Researcher: A tryptophan on a target loop sits among several of this nanobody's side chains. The target is an MmcQ/YjbR family DNA-binding protein from Pseudomonadota.

Target sequence: MTPKQIDAFCGKLPAATRTVQWEGVIVFKVGGKMFCLIAPEEHSVGRISFKSAPEHYDALSRSPGFRPAPYLARAKWVSVDDPKALSDREMKAYIKRAHAVIAAALPKKKQAELGL

Starting nanobody: QVQLVESGGGLVQPGGSLRLSCAASGFPMSGKDILIMGWFRQAPGQGLEAVAALLGFLDMTYYADSVKGRFTISRDNSKNTLYLQMNSLRAEDTAVYYCAADEDDIDVVNLDWDYWGQGTLVTVSS

Predicted starting complex, target first:
Amino acid sequence: MTPKQIDAFCGKLPAATRTVQWEGVIVFKVGGKMFCLIAPEEHSVGRISFKSAPEHYDALSRSPGFRPAPYLARAKWVSVDDPKALSDREMKAYIKRAHAVIAAALPKKKQAELGL
Amino acid sequence: QVQLVESGGGLVQPGGSLRLSCAASGFPMSGKDILIMGWFRQAPGQGLEAVAALLGFLDMTYYADSVKGRFTISRDNSKNTLYLQMNSLRAEDTAVYYCAADEDDIDVVNLDWDYWGQGTLVTVSS
């Protein structure tokens, strides 16, 4: 998927919100918590970053084409160097899981209010 | 325990310069636990305004439109210190300036940052 396609996909996820920060960083949140970041094209590193499932972080962050997201490794975020090198199915699955992990950590009342 | 301590405030004439410092303790500034650091200000009778910030993740900077070209944010990781160089100061820059840091969000204008300093007063007056 291209960064533009990832942007569109994140925007379709339940209760997802989108802002643009730092003159070009696209920030996707659910319940006020980040799940996916899309860096501006002039940044070759950390173009796409997302929350990993905690149990998958060690394997995923060491996989080819992935790495620990800078400054977000303790929070178990990973970065993808080239999102076009992954199948659309794989990228969508990672992003859906990122959204689900963040949504599940919200207070139960907030999950109900957001339809999660 | 994270602590942020500002210094370098004072009285300066319009057109003058000051450099604010923010000494951090309880975490390394280049550490993987602090996502953003920055400066806020509150003028008398006004709300809190984001002035400048650093995003360590992408080495990006933020400046409020009112300070672009006059203020420069920087850090010295060896001294664990954030700086704000303020040039071409104006009367409307008079405020208490606060250092702040956040662990889990990159939204600069959101006032829910995790850690705040006590503030340092900057007065720009003839």

Modeller: That is target W22. All the structures and binding outcomes here are computed, and none has been measured. Each variant is compared with the reference, the best design so far, and every mutation is in the binder.

Researcher: Is the V108T variant, in CDR3, a tighter or a looser binder than the start?

Modeller: Neither; predicted affinity is about the same. Threonine keeps valine's packing on target W22 and adds hydrogen bonds to target Q21. Lost packing elsewhere, and binder D65 nearing the similarly charged target E23, may offset them.

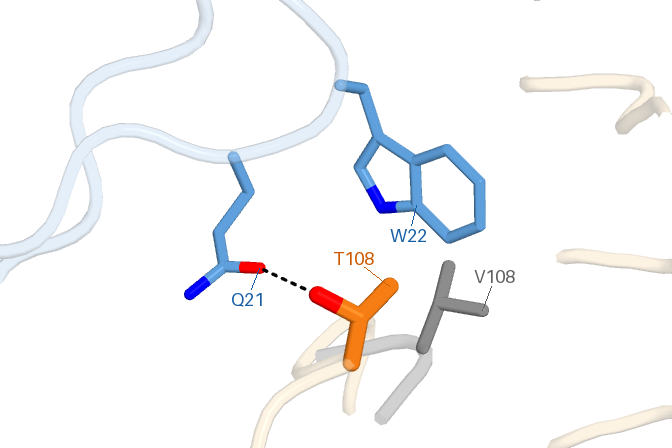
V108T beside target Q21 and W22, with the old side chain gray, the new one orange and target residues blue. These views use one predicted model apiece and draw its polar contacts as dashes; the text follows the consensus of the predictions, so the two can differ.

Researcher: Is G31A, in CDR1, an upgrade or a downgrade?

Modeller: A sideways move in the predictions. Glycine and alanine both only graze target Y71, so the added methyl group seems to find little to rest against.

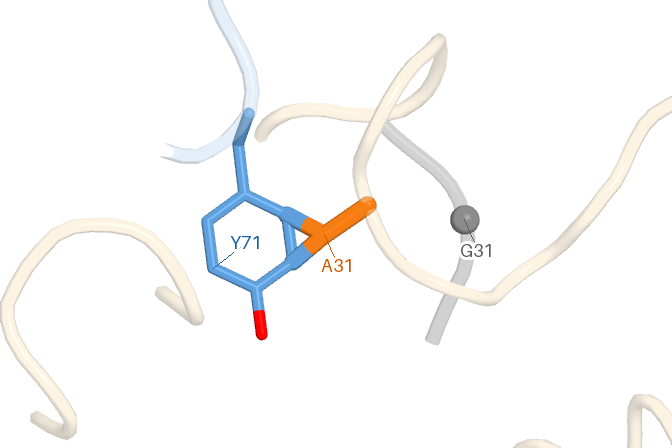
G31A near target Y71.

Researcher: Does L35F, also in CDR1, bring about stronger binding?

Modeller: No; modelled binding roughly matches the reference. Leucine lies against target Y71 and L72, and phenylalanine against M34, L72 and W77. Salt bridges to target R74, E23 and K29 disappear, so the ring appears to trade one set of contacts for another.

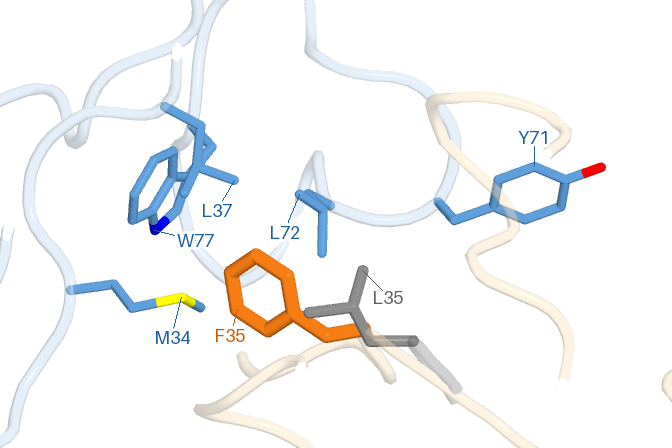
L35F with target M34, L37, Y71, L72 and W77.

Researcher: Is binding lower or higher after I36P?

Modeller: Far lower, as predicted. This CDR1 isoleucine rests on target W22, and the variant cannot be placed reliably. Proline restricts the backbone and lacks an amide hydrogen, so it may distort the binder as well as remove packing.

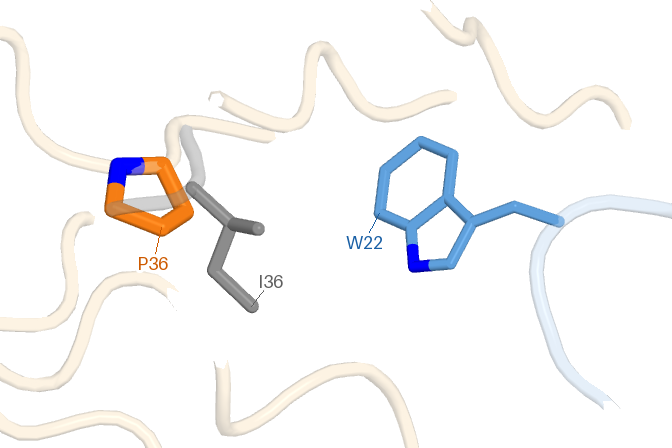
I36P laid onto the reference pose, beside target W22.

Researcher: If I introduce G31F, what happens to binding?

Modeller: It is expected to stay put. Glycine's light touch on target Y71 gives way to no stable contact. Binder P28 gains packing on target R74, while binder D33 loses its salt bridge there. As with alanine, position 31 looks peripheral.

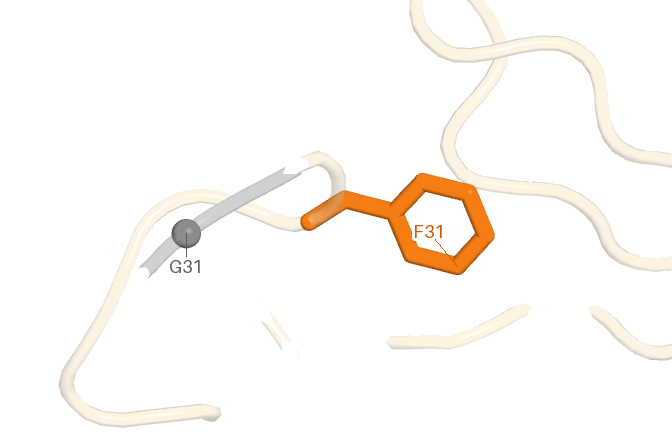
G31F, with the old binder laid onto the new pose.

Researcher: Is the V108L variant tighter or looser?

Modeller: Neither; computed affinity is close to the reference, which is still the start. Leucine meets target W22 as valine does, and its extra carbon finds no new partner.

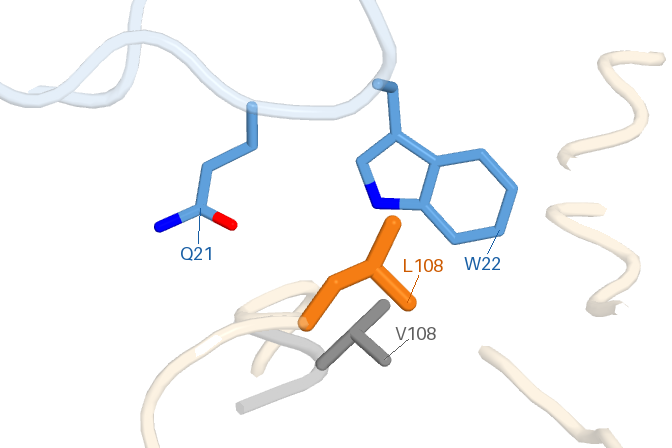
V108L beside target Q21 and W22.

Researcher: Is F57H, in CDR2, an upgrade or a downgrade?

Modeller: A predicted upgrade, and it becomes the reference. Phenylalanine sits against target L37, A69 and P70. Histidine instead hydrogen-bonds to target S49 and the backbone of P70 while leaning on L72, and binder L58 gains a backbone hydrogen bond to target H43. Salt bridges to target R74 and K29 are lost. The gain probably comes from a ring that can both pack and satisfy polar groups, which phenylalanine cannot.

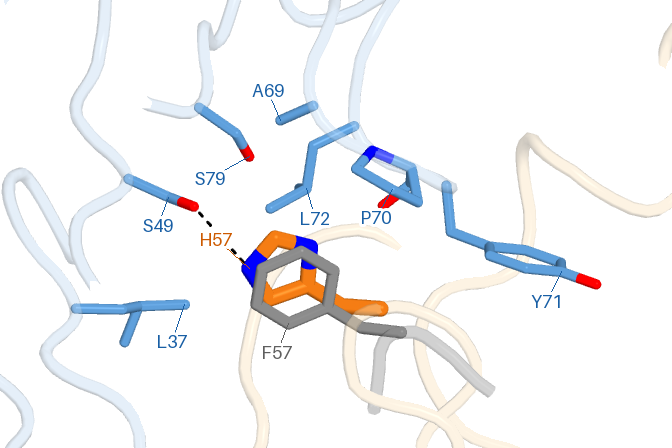
F57H among target residues including S49, P70 and L72.

Researcher: Does D104T, in CDR3, strengthen binding?

Modeller: No, predicted binding weakens greatly. Binder D104 forms a salt bridge with target K33 in the start, but in this reference only brushes K33 and M34. Threonine brushes M34 alone, and binder I106 loses packing on target V25 and M34. The charge or the loop's shape may matter, but such faint direct contacts don't explain so large a drop.

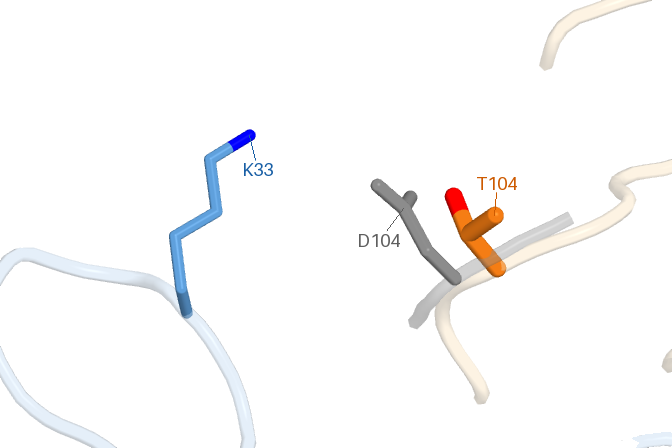
D104T near target K33.

Researcher: Is binding lower or higher after D105Y, next door?

Modeller: Much lower in the predictions. The aspartate forms a salt bridge with target K29, and with tyrosine no dependable binding arrangement emerges. A bulky neutral ring presumably cannot replace that charge pair.

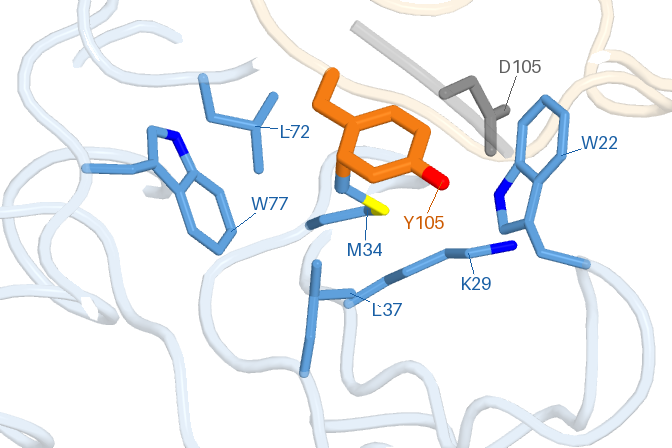
D105Y among target residues including W22, K29 and M34.

Researcher: And what happens with D105W?

Modeller: Computed binding decreases sharply. Tryptophan also removes the charge that pairs with target K29, and the binder's placement is again uncertain. Since both replacements are large, they cannot separate lost charge from crowding.

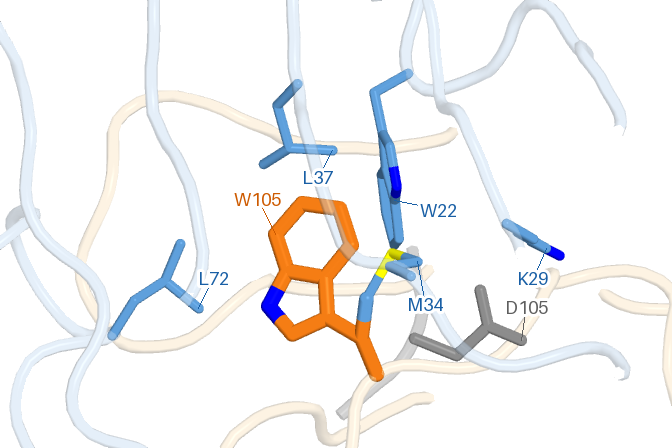
D105W with target W22, K29, M34, L37 and L72.

Researcher: Is the A53L variant, in CDR2, tighter or looser?

Modeller: It is predicted to be looser. Both side chains touch target W22, and binder D107 even regains its salt bridge to target K29, so the contacts don't account for it. Leucine may be too big for the space beside the tryptophan.

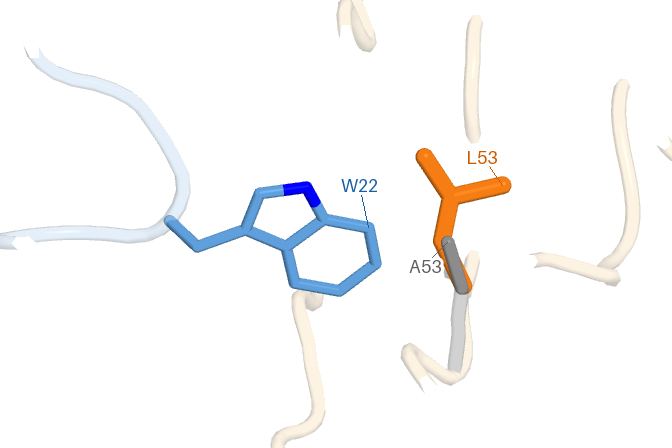
A53L against target W22.

Researcher: Is M60W an upgrade or a downgrade?

Modeller: A large downgrade in modelled binding. This CDR2 methionine fits among target W22, V25, P40 and H43, whereas the variant has no trustworthy pose. A flexible chain can probably follow that surface where a rigid double ring cannot.

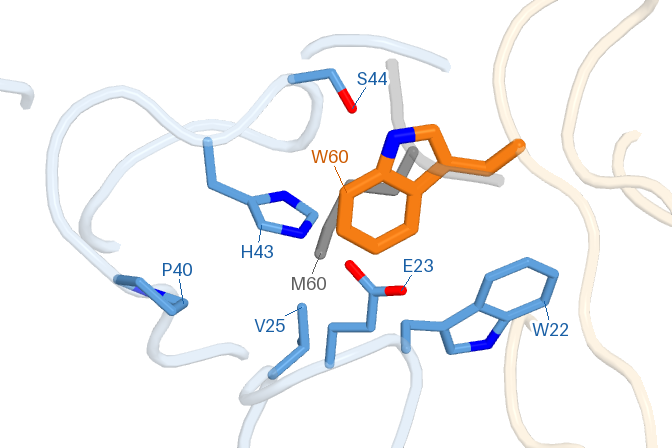
M60W among target residues including W22, V25, P40 and H43.

Researcher: Does V108E bring about stronger binding?

Modeller: No, binding is predicted to weaken. Glutamate keeps the packing on target W22 and adds hydrogen bonds to Q21 and W22, but binder M60 and I106 each lose a contact. Threonine makes similar trades without harm, so the difference may be the cost of a longer, charged side chain beside the tryptophan.

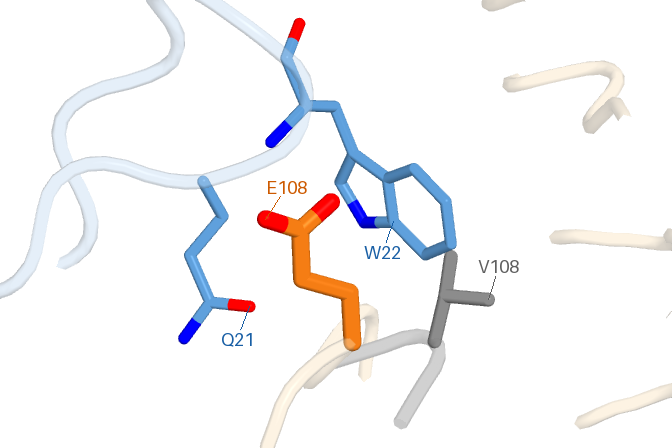
V108E beside target Q21 and W22.

Researcher: Is binding lower or higher after I106G, in CDR3?

Modeller: Expected binding is far lower. Isoleucine nestles against target W22, V25, V27 and M34, with a backbone hydrogen bond to W22. The variant has no well-defined position on the target. Glycine likely empties a hydrophobic patch and loosens the loop.

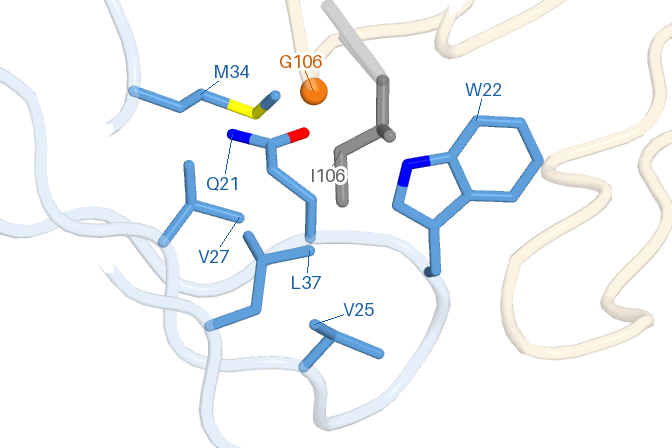
I106G among target residues including W22, V25, V27 and M34.

Researcher: Suppose I introduce G56Y in CDR2. What happens?

Modeller: Predicted binding increases, and the mutation joins F57H in the reference. Glycine hardly reaches target Y71, while tyrosine packs against it. The added aromatic surface apparently outweighs the lost contact between binder I106 and target V25.

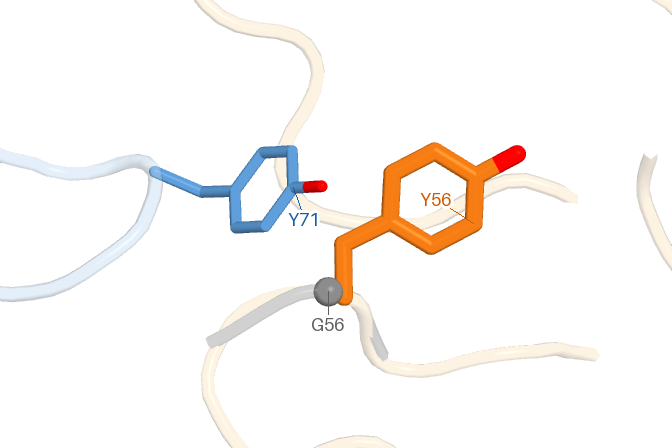
G56Y beside target Y71.

Researcher: Is the A53Y variant tighter or looser than that reference?

Modeller: Much looser, as modelled. Position 53 still touches target W22, and binder R75 and N77 gain contacts with target Y71. However, binder K68 loses its salt bridge to target E23, and binder I106 leaves target M34. Together with leucine, this suggests a penalty that grows with size.

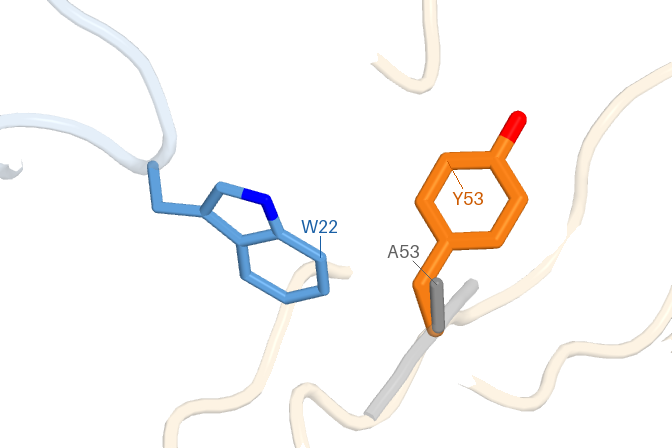
A53Y against target W22.

Researcher: Is D33N, in CDR1, an upgrade or a downgrade?

Modeller: An upgrade in computed binding, so it is carried forward. In the reference, aspartate lies against target Y71 and R74 without its original salt bridge. Asparagine only skims them, while binder P28 and M29 now settle on R74. Removing an unpaired charge may let the loop fit better around that arginine.

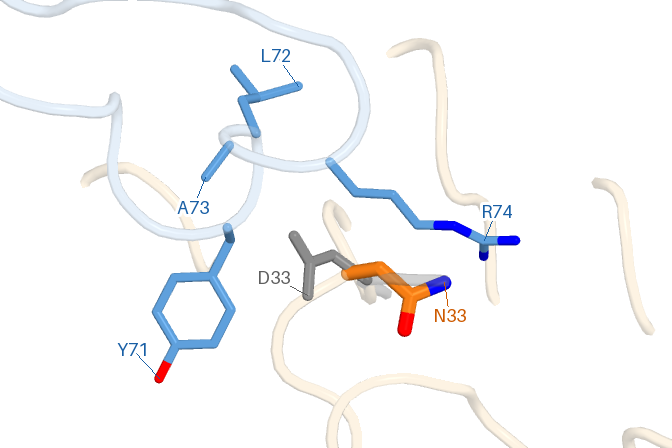
D33N near target Y71, L72, A73 and R74.

Researcher: Does V108M give stronger binding?

Modeller: No, modelled binding weakens. Methionine keeps the contact with target W22 and adds a backbone hydrogen bond to Q21. But binder I106 stops packing on W22, and binder P28 and M29 come off target R74. Like glutamate, it may reach too far for this spot.

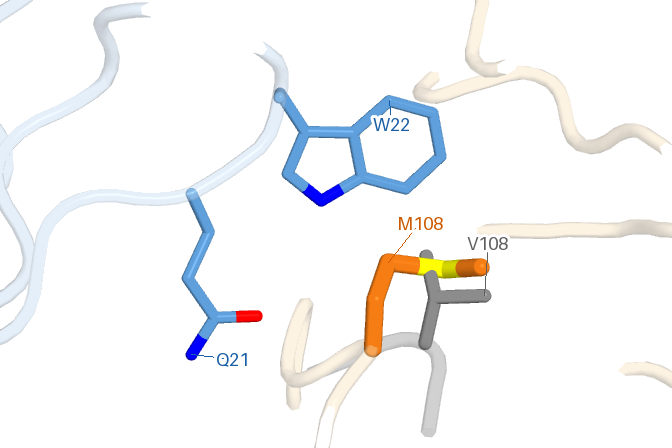
V108M beside target Q21 and W22.

Researcher: Which design comes out best overall?

Modeller: The one carrying D33N, G56Y and F57H. It is predicted to bind far better than the start, with a confidently modelled interface.

Its sequence: QVQLVESGGGLVQPGGSLRLSCAASGFPMSGKNILIMGWFRQAPGQGLEAVAALLYHLDMTYYADSVKGRFTISRDNSKNTLYLQMNSLRAEDTAVYYCAADEDDIDVVNLDWDYWGQGTLVTVSS

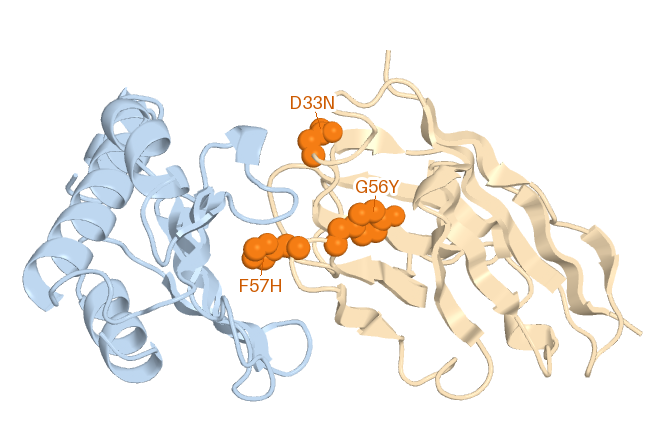
The whole final complex, with the target pale blue, the binder pale orange and the side chains changed by D33N, G56Y and F57H as orange spheres.

Researcher: So what does this target want from a binder?

Modeller: The predictions favor a close hydrophobic fit around target W22, supplied by binder I36, A53, L55, M60, Y62, I106 and V108. They prefer a small residue at 53, flexible methionine at 60 and isoleucine at 36 and 106. Position 108 accepts valine, threonine or leucine.

Along the target loop from P70 to R74, they favor an aromatic ring at binder 56 against target Y71, a hydrogen-bonding ring at 57 toward target S49 and P70, and neutral asparagine at 33. In CDR3 they favor keeping both D105, paired with target K29, and D104, whose role is less clear.

They argue against bulk at binder 53 or 60, proline at 36, glycine at 106, long side chains at 108, threonine at 104 and aromatic rings at 105. Around target W22, preserving the fit appears to matter more than adding hydrogen bonds.